User: How does an antibody grip a site where greasy side chains lie among lysines and glutamates, on helices beside a short strand? The target is a bacterial plasmid stabilization system protein.

Target sequence: MSYQVTFTEIALKNLKTYPAKDQKLILQKIEQCAENPLNMPNVKKLVNFSPSYRLRAGNYRILFERDDVAKLIDVIDILPRREAYRRRD

Starting antibody Fv: VH: QVQLQESGPGLVKPSETLSLTCSISGVSINRRSWSWIRQSPGKGLEWIGYIFHSRLPDYNPSLKSRLTISVDTSKNQFSLKITSVTAADTAVYYCASSKGPASTVLAYWGQGTPVTVSS VL: EIVLTQSPATLSVSPGGRASLSCRASQSIDNFLSWYQQKPGQAPRLVIYGASNLDTDISPRFSGSRSGTDFNLTISRMQSGDFAVYFCQQDLEFTQTFGQGTKLEIK

The two are predicted to dock like this:
């Protein structure tokens, strides 16, 4: 039921730039998602977008991929709300 | 399940380097955060530092200038070094694992290893 | 620096009784507080995390609560294995801090 979590270098770099309290709340949301990813509120599957999923954490968006066979969440990026809707290359 | 075991010398001379290793089984070291904590009779429990997913160390500011936490992913181990030790570094040292992959809650602890700093 | 002040330093309770242990944070830590039990010669054991969540395999005789910066651990129907030292710990900041402990001893 619980999924494992990995982070890209970009996700970790961006996370480190946010205030410490925000980092903790973002990580708490990721942990909640990993415990029950199929029933996590505030998760949206994004059509024709990569990464495929978005989790809301206050003023931040957590962009991730999910592999339900391997039971893995790969956190691709963590961005402020205003930046999360830009296309990324 | 997740098991941790500390190892290293129990006696270290003043001004030298304390060096400990934590061996981990039951989970990949890349999948949790890992902490060092110490406990002394007069000072209680003190968090030393952690490393997040083998990539991001952070240290107790009071000790930061003397600390290194590092990872050997091939051995599934992480280590602690404290340089220039004094009697104040005498303690039981614990390694600990986060409860989950993004958690900082210390859920799994090693048995602890006593380290004495003495001439 | 977030300081956690536990009280009392020692609490004596009869077997079968109820214990209430207090932990006060020097500033707001939301619900980022854990409680640990430590018996002589052993590592601390997680009891409560997130102020009120029981860790796996912990008896529901244990409960945690928060009112602002005041946190309590309550143990009902005390058993012999519950007499130990209890620590609170905050992890709001990555520089984590522990309380000094409350020794819970048999009356």
């Amino acid at each position: 039921m619980s999924y494992q979590v990995t982070f890209t270098e970009i996700a970790l770099k961006n996370l480190k730039t946010y205030p410490a309290k925000d980092q903790k709340l973002i990580l708490q949301k990721i942990e909640q998602c990993a415990e029950n990813p199929l029933n996590m509120p505030n998760v949206k599957k994004l059509v024709n977008f990569s990464p495929s999923y978005r989790l809301r954490a206050g003023n931040y968006r957590i962009l991730f991929e999910r592999d339900d066979v391997a039971k893995l969440i790969d956190v691709i990026d963590i961005l402020p709300r205003r930046e999360a809707y830009r296309r990324r290359d | 399940q997740v098991q941790l075991q500390e190892s290293g010398p129990g006696l270290v001379k003043p001004s030298e380097t304390l060096s400990l290793t934590c061996s981990i089984s039951g989970v990949s070291i890349n999948r949790r955060s890992w902490s060092w904590i110490r406990q002394s009779p007069g000072k209680g429990l003190e968090w030393i530092g952690y490393i997040f997913h083998s990539r991001l160390p952070d240290y107790n500011p009071s000790l930061k200038s003397r600390l290194t936490i590092s990872v050997d992913t091939s051995k599934n181990q992480f280590s602690l070094k404290i340089t220039s030790v004094t009697a104040a570094d005498t303690a039981v040292y614990y390694c600990a694992s986060s409860k989950g992959p993004a958690s900082t809650v210390l859920a799994y602890w090693g048995q602890g290893t006593p380290v004495t700093v003495s001439s | 620096e977030i300081v956690l002040t536990q009280s009392p330093a020692t609490l004596s309770v009869s077997p079968g009784g109820r214990a209430s242990l207090s932990c006060r944070a020097s500033q707001s830590i939301d619900n980022f507080l854990s409680w640990y039990q430590q018996k002589p010669g052993q590592a601390p054991r997680l009891v409560i995390y997130g102020a009120s969540n029981l860790d796996t395999d912990i008896s529901p005789r244990f409960s945690g609560s928060r009112s602002g910066t005041d946190f309590n651990l309550t143990i009902s129907r005390m058993q012999s294995g519950d007499f130990a030292v209890y620590f609170c710990q905050q992890d709001l900041e990555f520089t984590q801090t522990f309380g000094q402990g409350t020794k819970l001893e048999i009356k």

Reply: It has to cover the nonpolar surface while leaving nearby charges either paired or in water. Every structure and outcome here is a computed prediction, with no laboratory measurement behind it. Numbering runs sequentially along each chain, and each candidate is compared with the incumbent, the best design so far.

User: How would you characterise the impact of heavy T104Q on the bound state?

Reply: The predicted bound state is essentially unaltered. In CDR-H3, T104 hydrogen-bonds to target K24, whereas glutamine only grazes K24 and L27. Light F94 also loses K24. That hydrogen bond seems dispensable, but the incumbent stays.

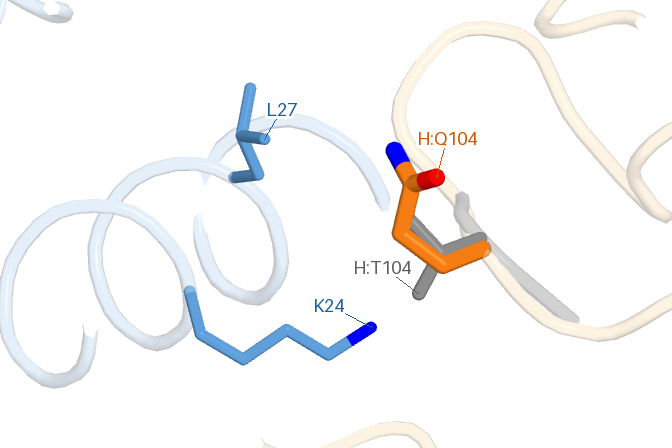
Heavy T104Q near target K24 and L27, with the old side chain gray, the new one orange and target residues blue. Dashes in these pictures mark polar contacts in a single prediction; the description keeps to bonds found in a majority of the models.

User: Is light D91S a gain-of-affinity mutation?

Reply: No, it sharply reduces predicted affinity. D91, in CDR-L3, holds target K24 through a salt bridge and a backbone hydrogen bond. With serine, no reliable bound arrangement emerges. The likely cause is losing the negative charge that pairs with this lysine.

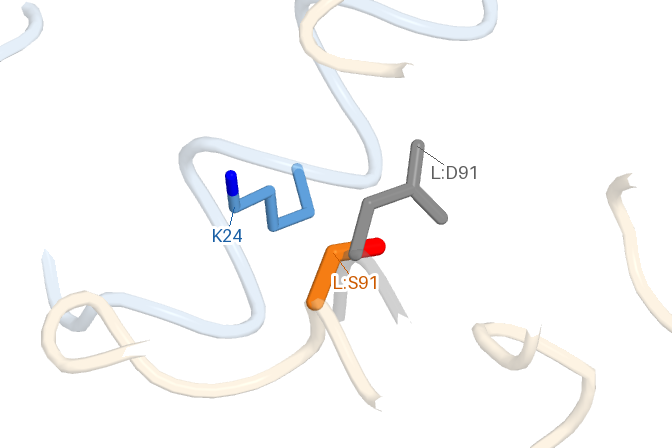
Light D91S with target K24.

User: Tell me whether light F32Y leaves binding better or worse.

Reply: Neither; predicted binding looks about equal. F32, in CDR-L1, rests against target K24, L25 and Q28, while tyrosine keeps only K24. The ring's contact with the lysine may be the part that counts. Phenylalanine stays.

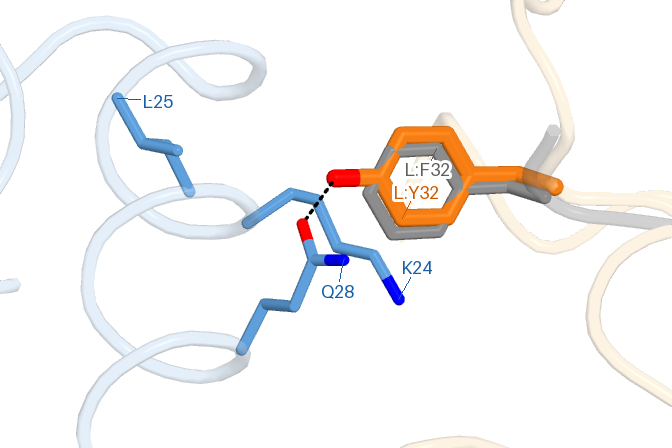
Light F32Y with target K24, L25 and Q28.

User: Is binding better after heavy F52I, or not?

Reply: It's predicted to be worse. F52, in CDR-H2, covers a hydrophobic patch of target F7, L12 and L27. Isoleucine just brushes L12, and heavy R55 loses its salt bridge to target E9. A smaller, branched side chain apparently cannot span the patch as the ring does.

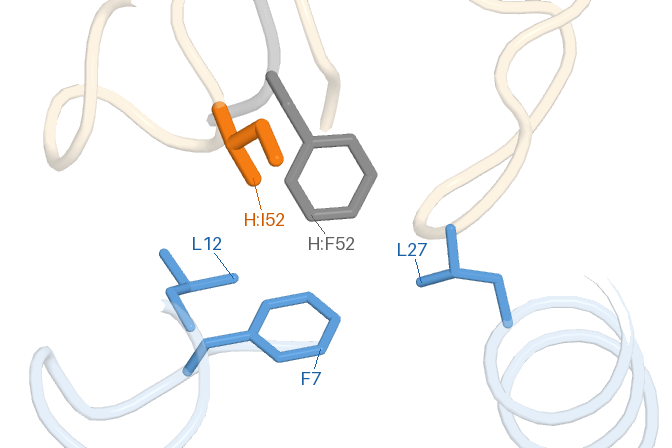
Heavy F52I with target F7, L12 and L27.

User: Imagine a candidate differing from the incumbent only by heavy F52Y, R55G and L56F. How would its affinity compare?

Reply: Its predicted affinity is lower. In CDR-H2, Y52 keeps target F7 and L12 but loses L27. Glycine gives up all of R55's contacts, including the E9 salt bridge and a hydrogen bond to the F7 backbone. F56 adds E9 to leucine's L12 contact, and heavy D58 reaches target K16. The gains evidently fall short, though no single mutation can be blamed.

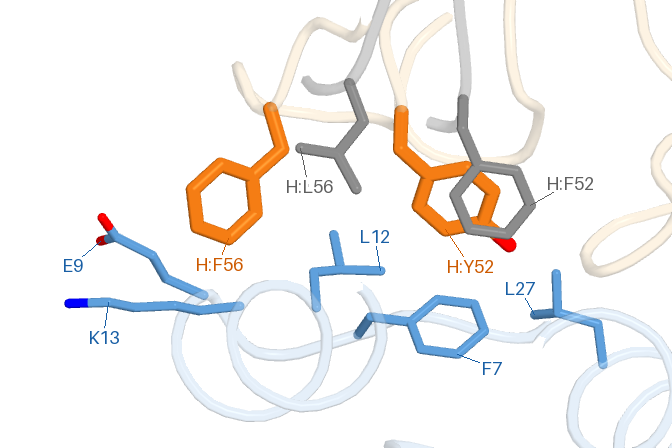
Heavy F52Y and L56F with target F7, E9, L12, K13 and L27.

User: What do heavy G100A, heavy S103N and light D91S together do to the bound state?

Reply: They strongly destabilise it in the prediction. In the incumbent's CDR-H3, G100 skims target E31 and S103 makes a backbone hydrogen bond to it, while light D91 pairs with K24. The candidate has no dependable placement. D91S alone has the same effect, so this says little about the heavy mutations.

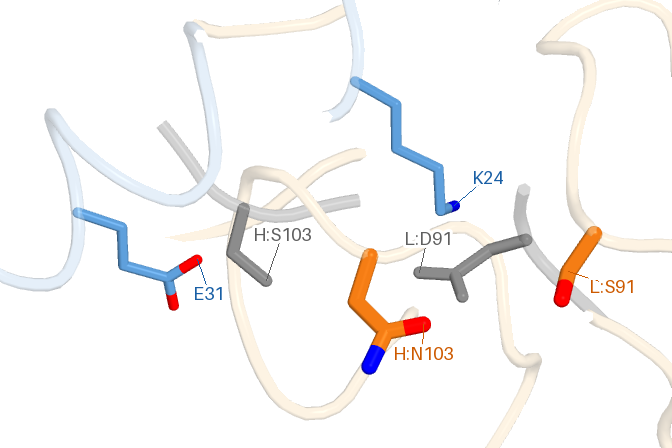
Light D91S and heavy S103N with target K24 and E31.

User: Is heavy P101Q a gain-of-affinity mutation?

Reply: Yes, predicted affinity improves. Proline, in CDR-H3, simply lies against target V5 and E31. Glutamine hydrogen-bonds to the backbone of Y3 and V5, contacts Q4, and makes a backbone hydrogen bond to E31. Its amide probably suits the exposed strand edge, and unlike proline it has a backbone NH to offer.

Elsewhere, light D30 gains a salt bridge to target K21, while heavy S103 loses its E31 hydrogen bond and heavy F52 loses L27. This candidate becomes the incumbent.

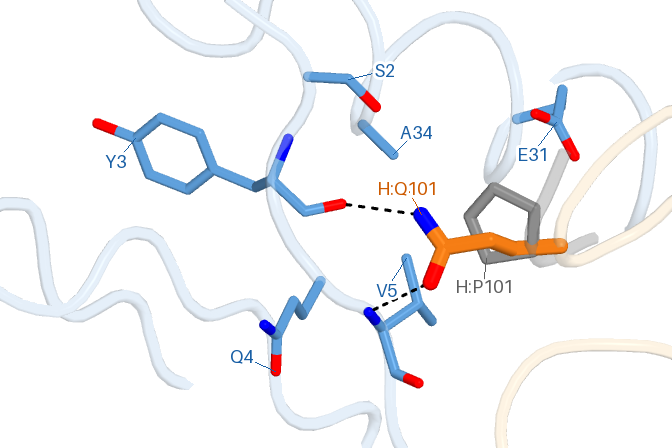
Heavy P101Q with target S2, Y3, Q4, V5, E31 and A34.

User: Do heavy N30T, S54Q and A102L leave binding better or worse?

Reply: Better, as modelled. L102, in CDR-H3, keeps alanine's contacts with target L27, I30 and E31, including the backbone hydrogen bond, and extends to F7. T30, in CDR-H1, only grazes target Q4, and position 54 in CDR-H2 has no lasting contact before or after. Fuller hydrophobic packing is a plausible explanation, but leucine's share isn't isolated. All three mutations enter the incumbent.

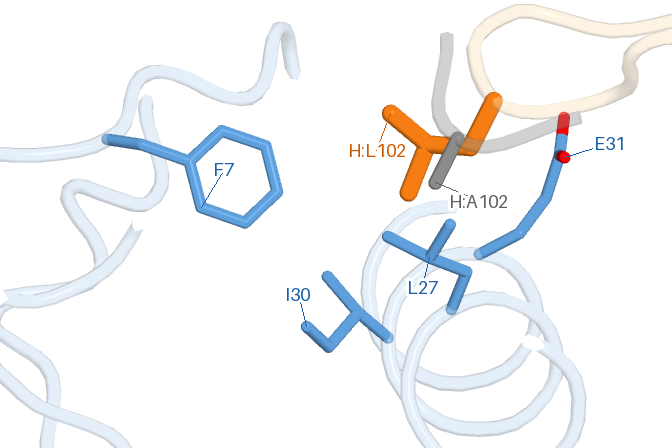
Heavy A102L with target F7, L27, I30 and E31.

User: Is binding better after heavy L56H, heavy G100H and light L92E, or not?

Reply: It's predicted to be far worse. Yet H56 still meets target L12, E92 in CDR-L3 still meets K21, and H100 lies more fully against E31 than glycine does. The contacts don't explain the drop. Polar groups replacing leucines, or a loop deprived of its glycine, could be responsible. E92 forms no salt bridge despite the neighbouring lysine.

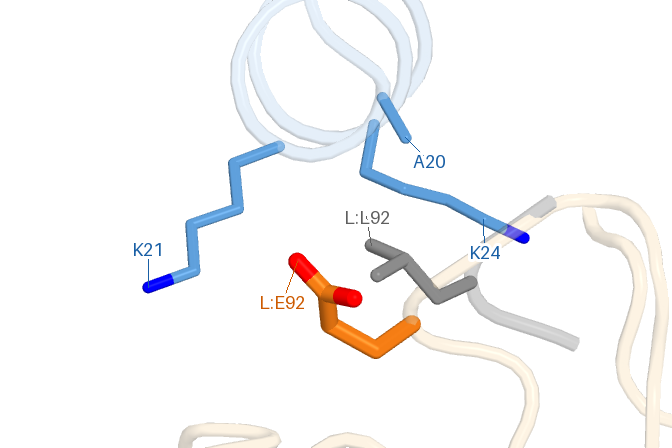
Light L92E with target A20, K21 and K24.

User: Imagine the incumbent with heavy H53I, D58Q and L102H. How would its affinity compare?

Reply: Much lower affinity is expected, and no trustworthy complex emerges. In the incumbent's CDR-H2, H53 sits against target F7 and D58 forms a salt bridge with K16, while L102 fills the patch of F7, L27 and I30. Removing a charge pair and putting a polar ring into a greasy site could each hurt, but their effects can't be separated.

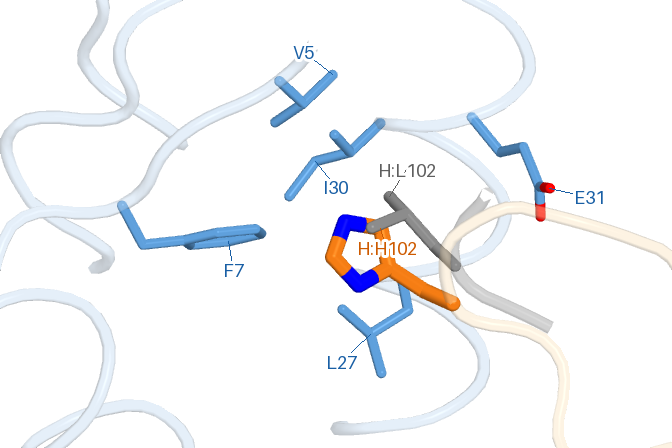
Heavy L102H with target V5, F7, L27, I30 and E31.

User: How does heavy Q101P affect the bound state?

Reply: The modelled bound state is greatly destabilised. Restoring proline removes the hydrogen bonds to target Y3, V5 and E31, leaving only a glancing contact with E31. Heavy L102 also loses its backbone hydrogen bond to E31. This supports the inference that glutamine both anchors the strand edge and helps position the loop.

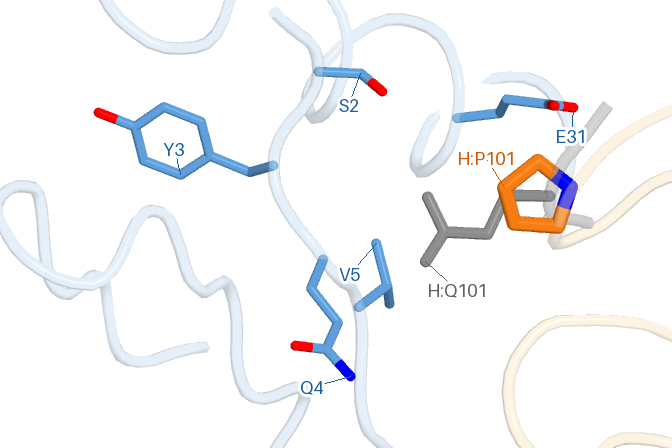
Heavy Q101P with target S2, Y3, Q4, V5 and E31.

User: Does light F32S bring a gain in affinity?

Reply: No, it reduces predicted affinity. Phenylalanine lies against target K24, whereas serine loses that contact and scarcely reaches Q28. Since tyrosine is tolerated here, the position seems to need a side chain large enough to cover the lysine, as either ring does.

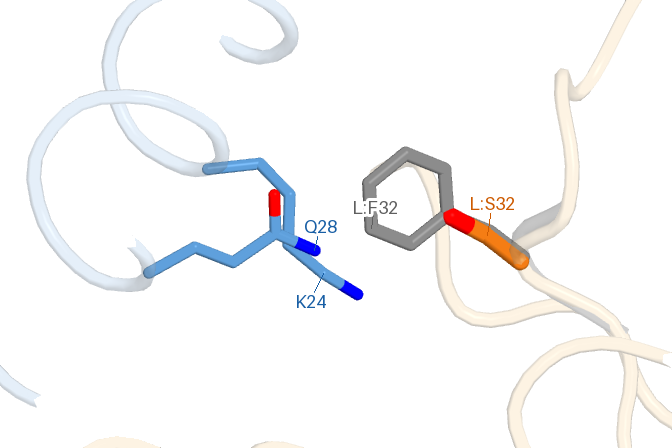
Light F32S with target K24 and Q28, the old binder overlaid on the new pose.

User: Tell me whether heavy R55F makes binding better or worse.

Reply: Neither; computed binding is about equal. In this incumbent, R55 has no E9 salt bridge and only skims target F7 and E9. Phenylalanine settles against F7 and L12, but heavy F52 loses F7, so one contact may simply replace another. Arginine stays.

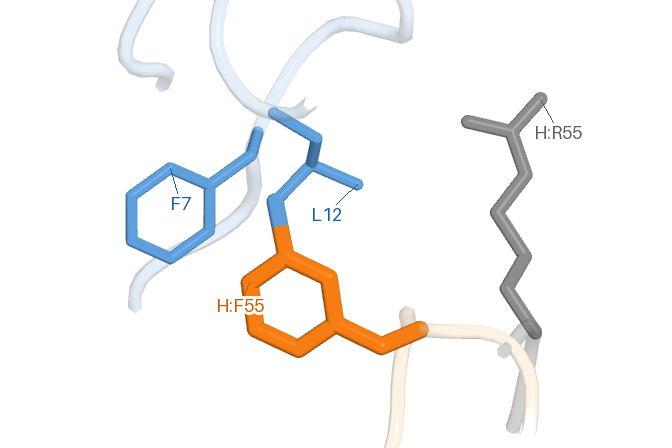
Heavy R55F with target F7 and L12, the old binder overlaid on the new pose.

User: Is binding better after light N53T, or not?

Reply: Not better; it's predicted to be about unchanged. Neither residue at this CDR-L2 position engages the target consistently. A hydrogen bond appears between heavy H53 and the target V5 backbone, without evident benefit. The incumbent stays.

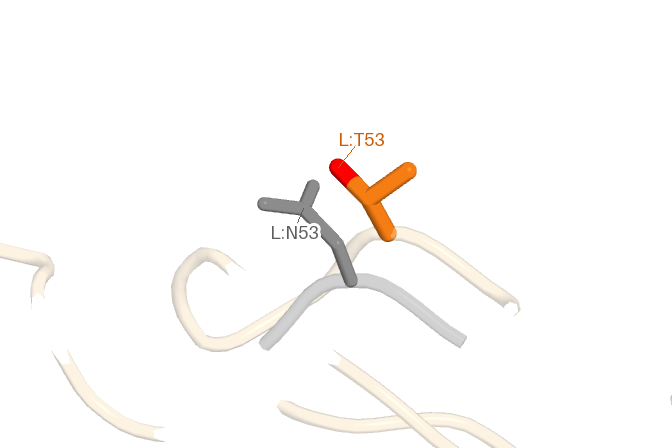
Light N53T, with no target residue close enough to draw.

User: Imagine a candidate differing only by light Q96H. How would its affinity compare?

Reply: Comparable affinity is predicted. Neither glutamine nor histidine at this CDR-L3 position holds a contact with the target, and light F94's loss of target Q23 has little apparent cost. The mutation isn't kept.

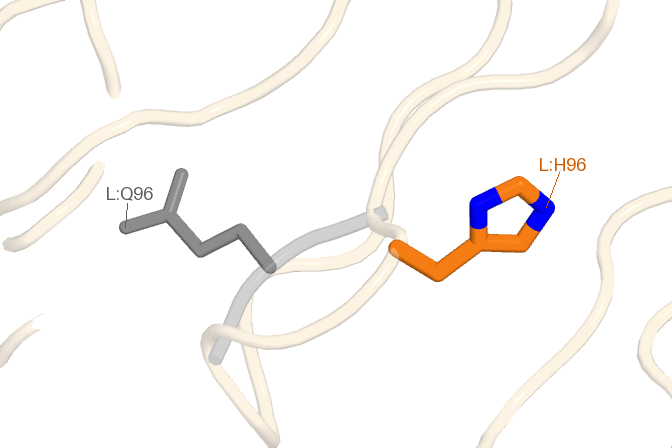
Light Q96H, the old binder overlaid on the new pose, with no target residue close enough to draw.

User: Which design comes out best, and what does this target want?

Reply: The best carries heavy N30T, S54Q, P101Q and A102L, with the light chain unchanged. It is predicted to bind better than the start, with moderate confidence in the interface.

Final sequence: VH: QVQLQESGPGLVKPSETLSLTCSISGVSITRRSWSWIRQSPGKGLEWIGYIFHQRLPDYNPSLKSRLTISVDTSKNQFSLKITSVTAADTAVYYCASSKGQLSTVLAYWGQGTPVTVSS VL: EIVLTQSPATLSVSPGGRASLSCRASQSIDNFLSWYQQKPGQAPRLVIYGASNLDTDISPRFSGSRSGTDFNLTISRMQSGDFAVYFCQQDLEFTQTFGQGTKLEIK

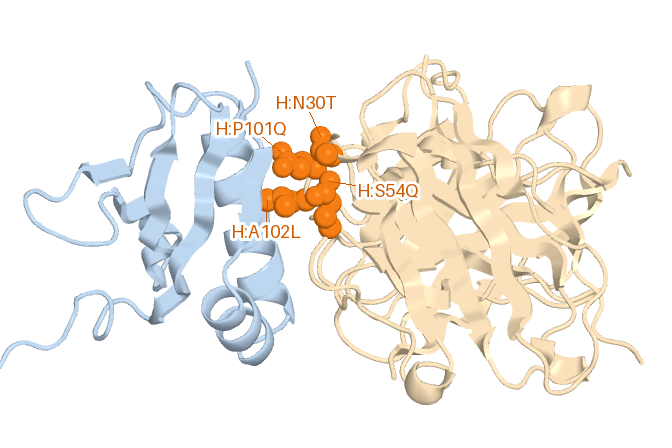
The whole final complex, with the target pale blue, the binder pale orange and side chains differing from the start as orange spheres.

The predictions favor glutamine at heavy 101, hydrogen-bonding to the target's Y3 and V5 backbone, with the loop's own backbone engaging E31. They favor nonpolar cover for target F7, L12, L27 and I30, supplied by an aromatic ring at heavy 52 and leucines at heavy 56 and 102, though the evidence for the leucines comes from combined mutations.

Around target K24, they favor an aromatic ring at light 32 and aspartate at light 91, although D91 shows only its backbone hydrogen bond in the final model. Heavy D58 and light D30 pair with target K16 and K21, but neither is tested alone. Heavy 55 and 104 and light 53 and 96 each tolerate the single mutation tried.

The predictions argue against proline at heavy 101, serine at light 91, and shrinking the rings at heavy 52 or light 32. More tentatively, they discourage swapping the interface leucines for polar residues.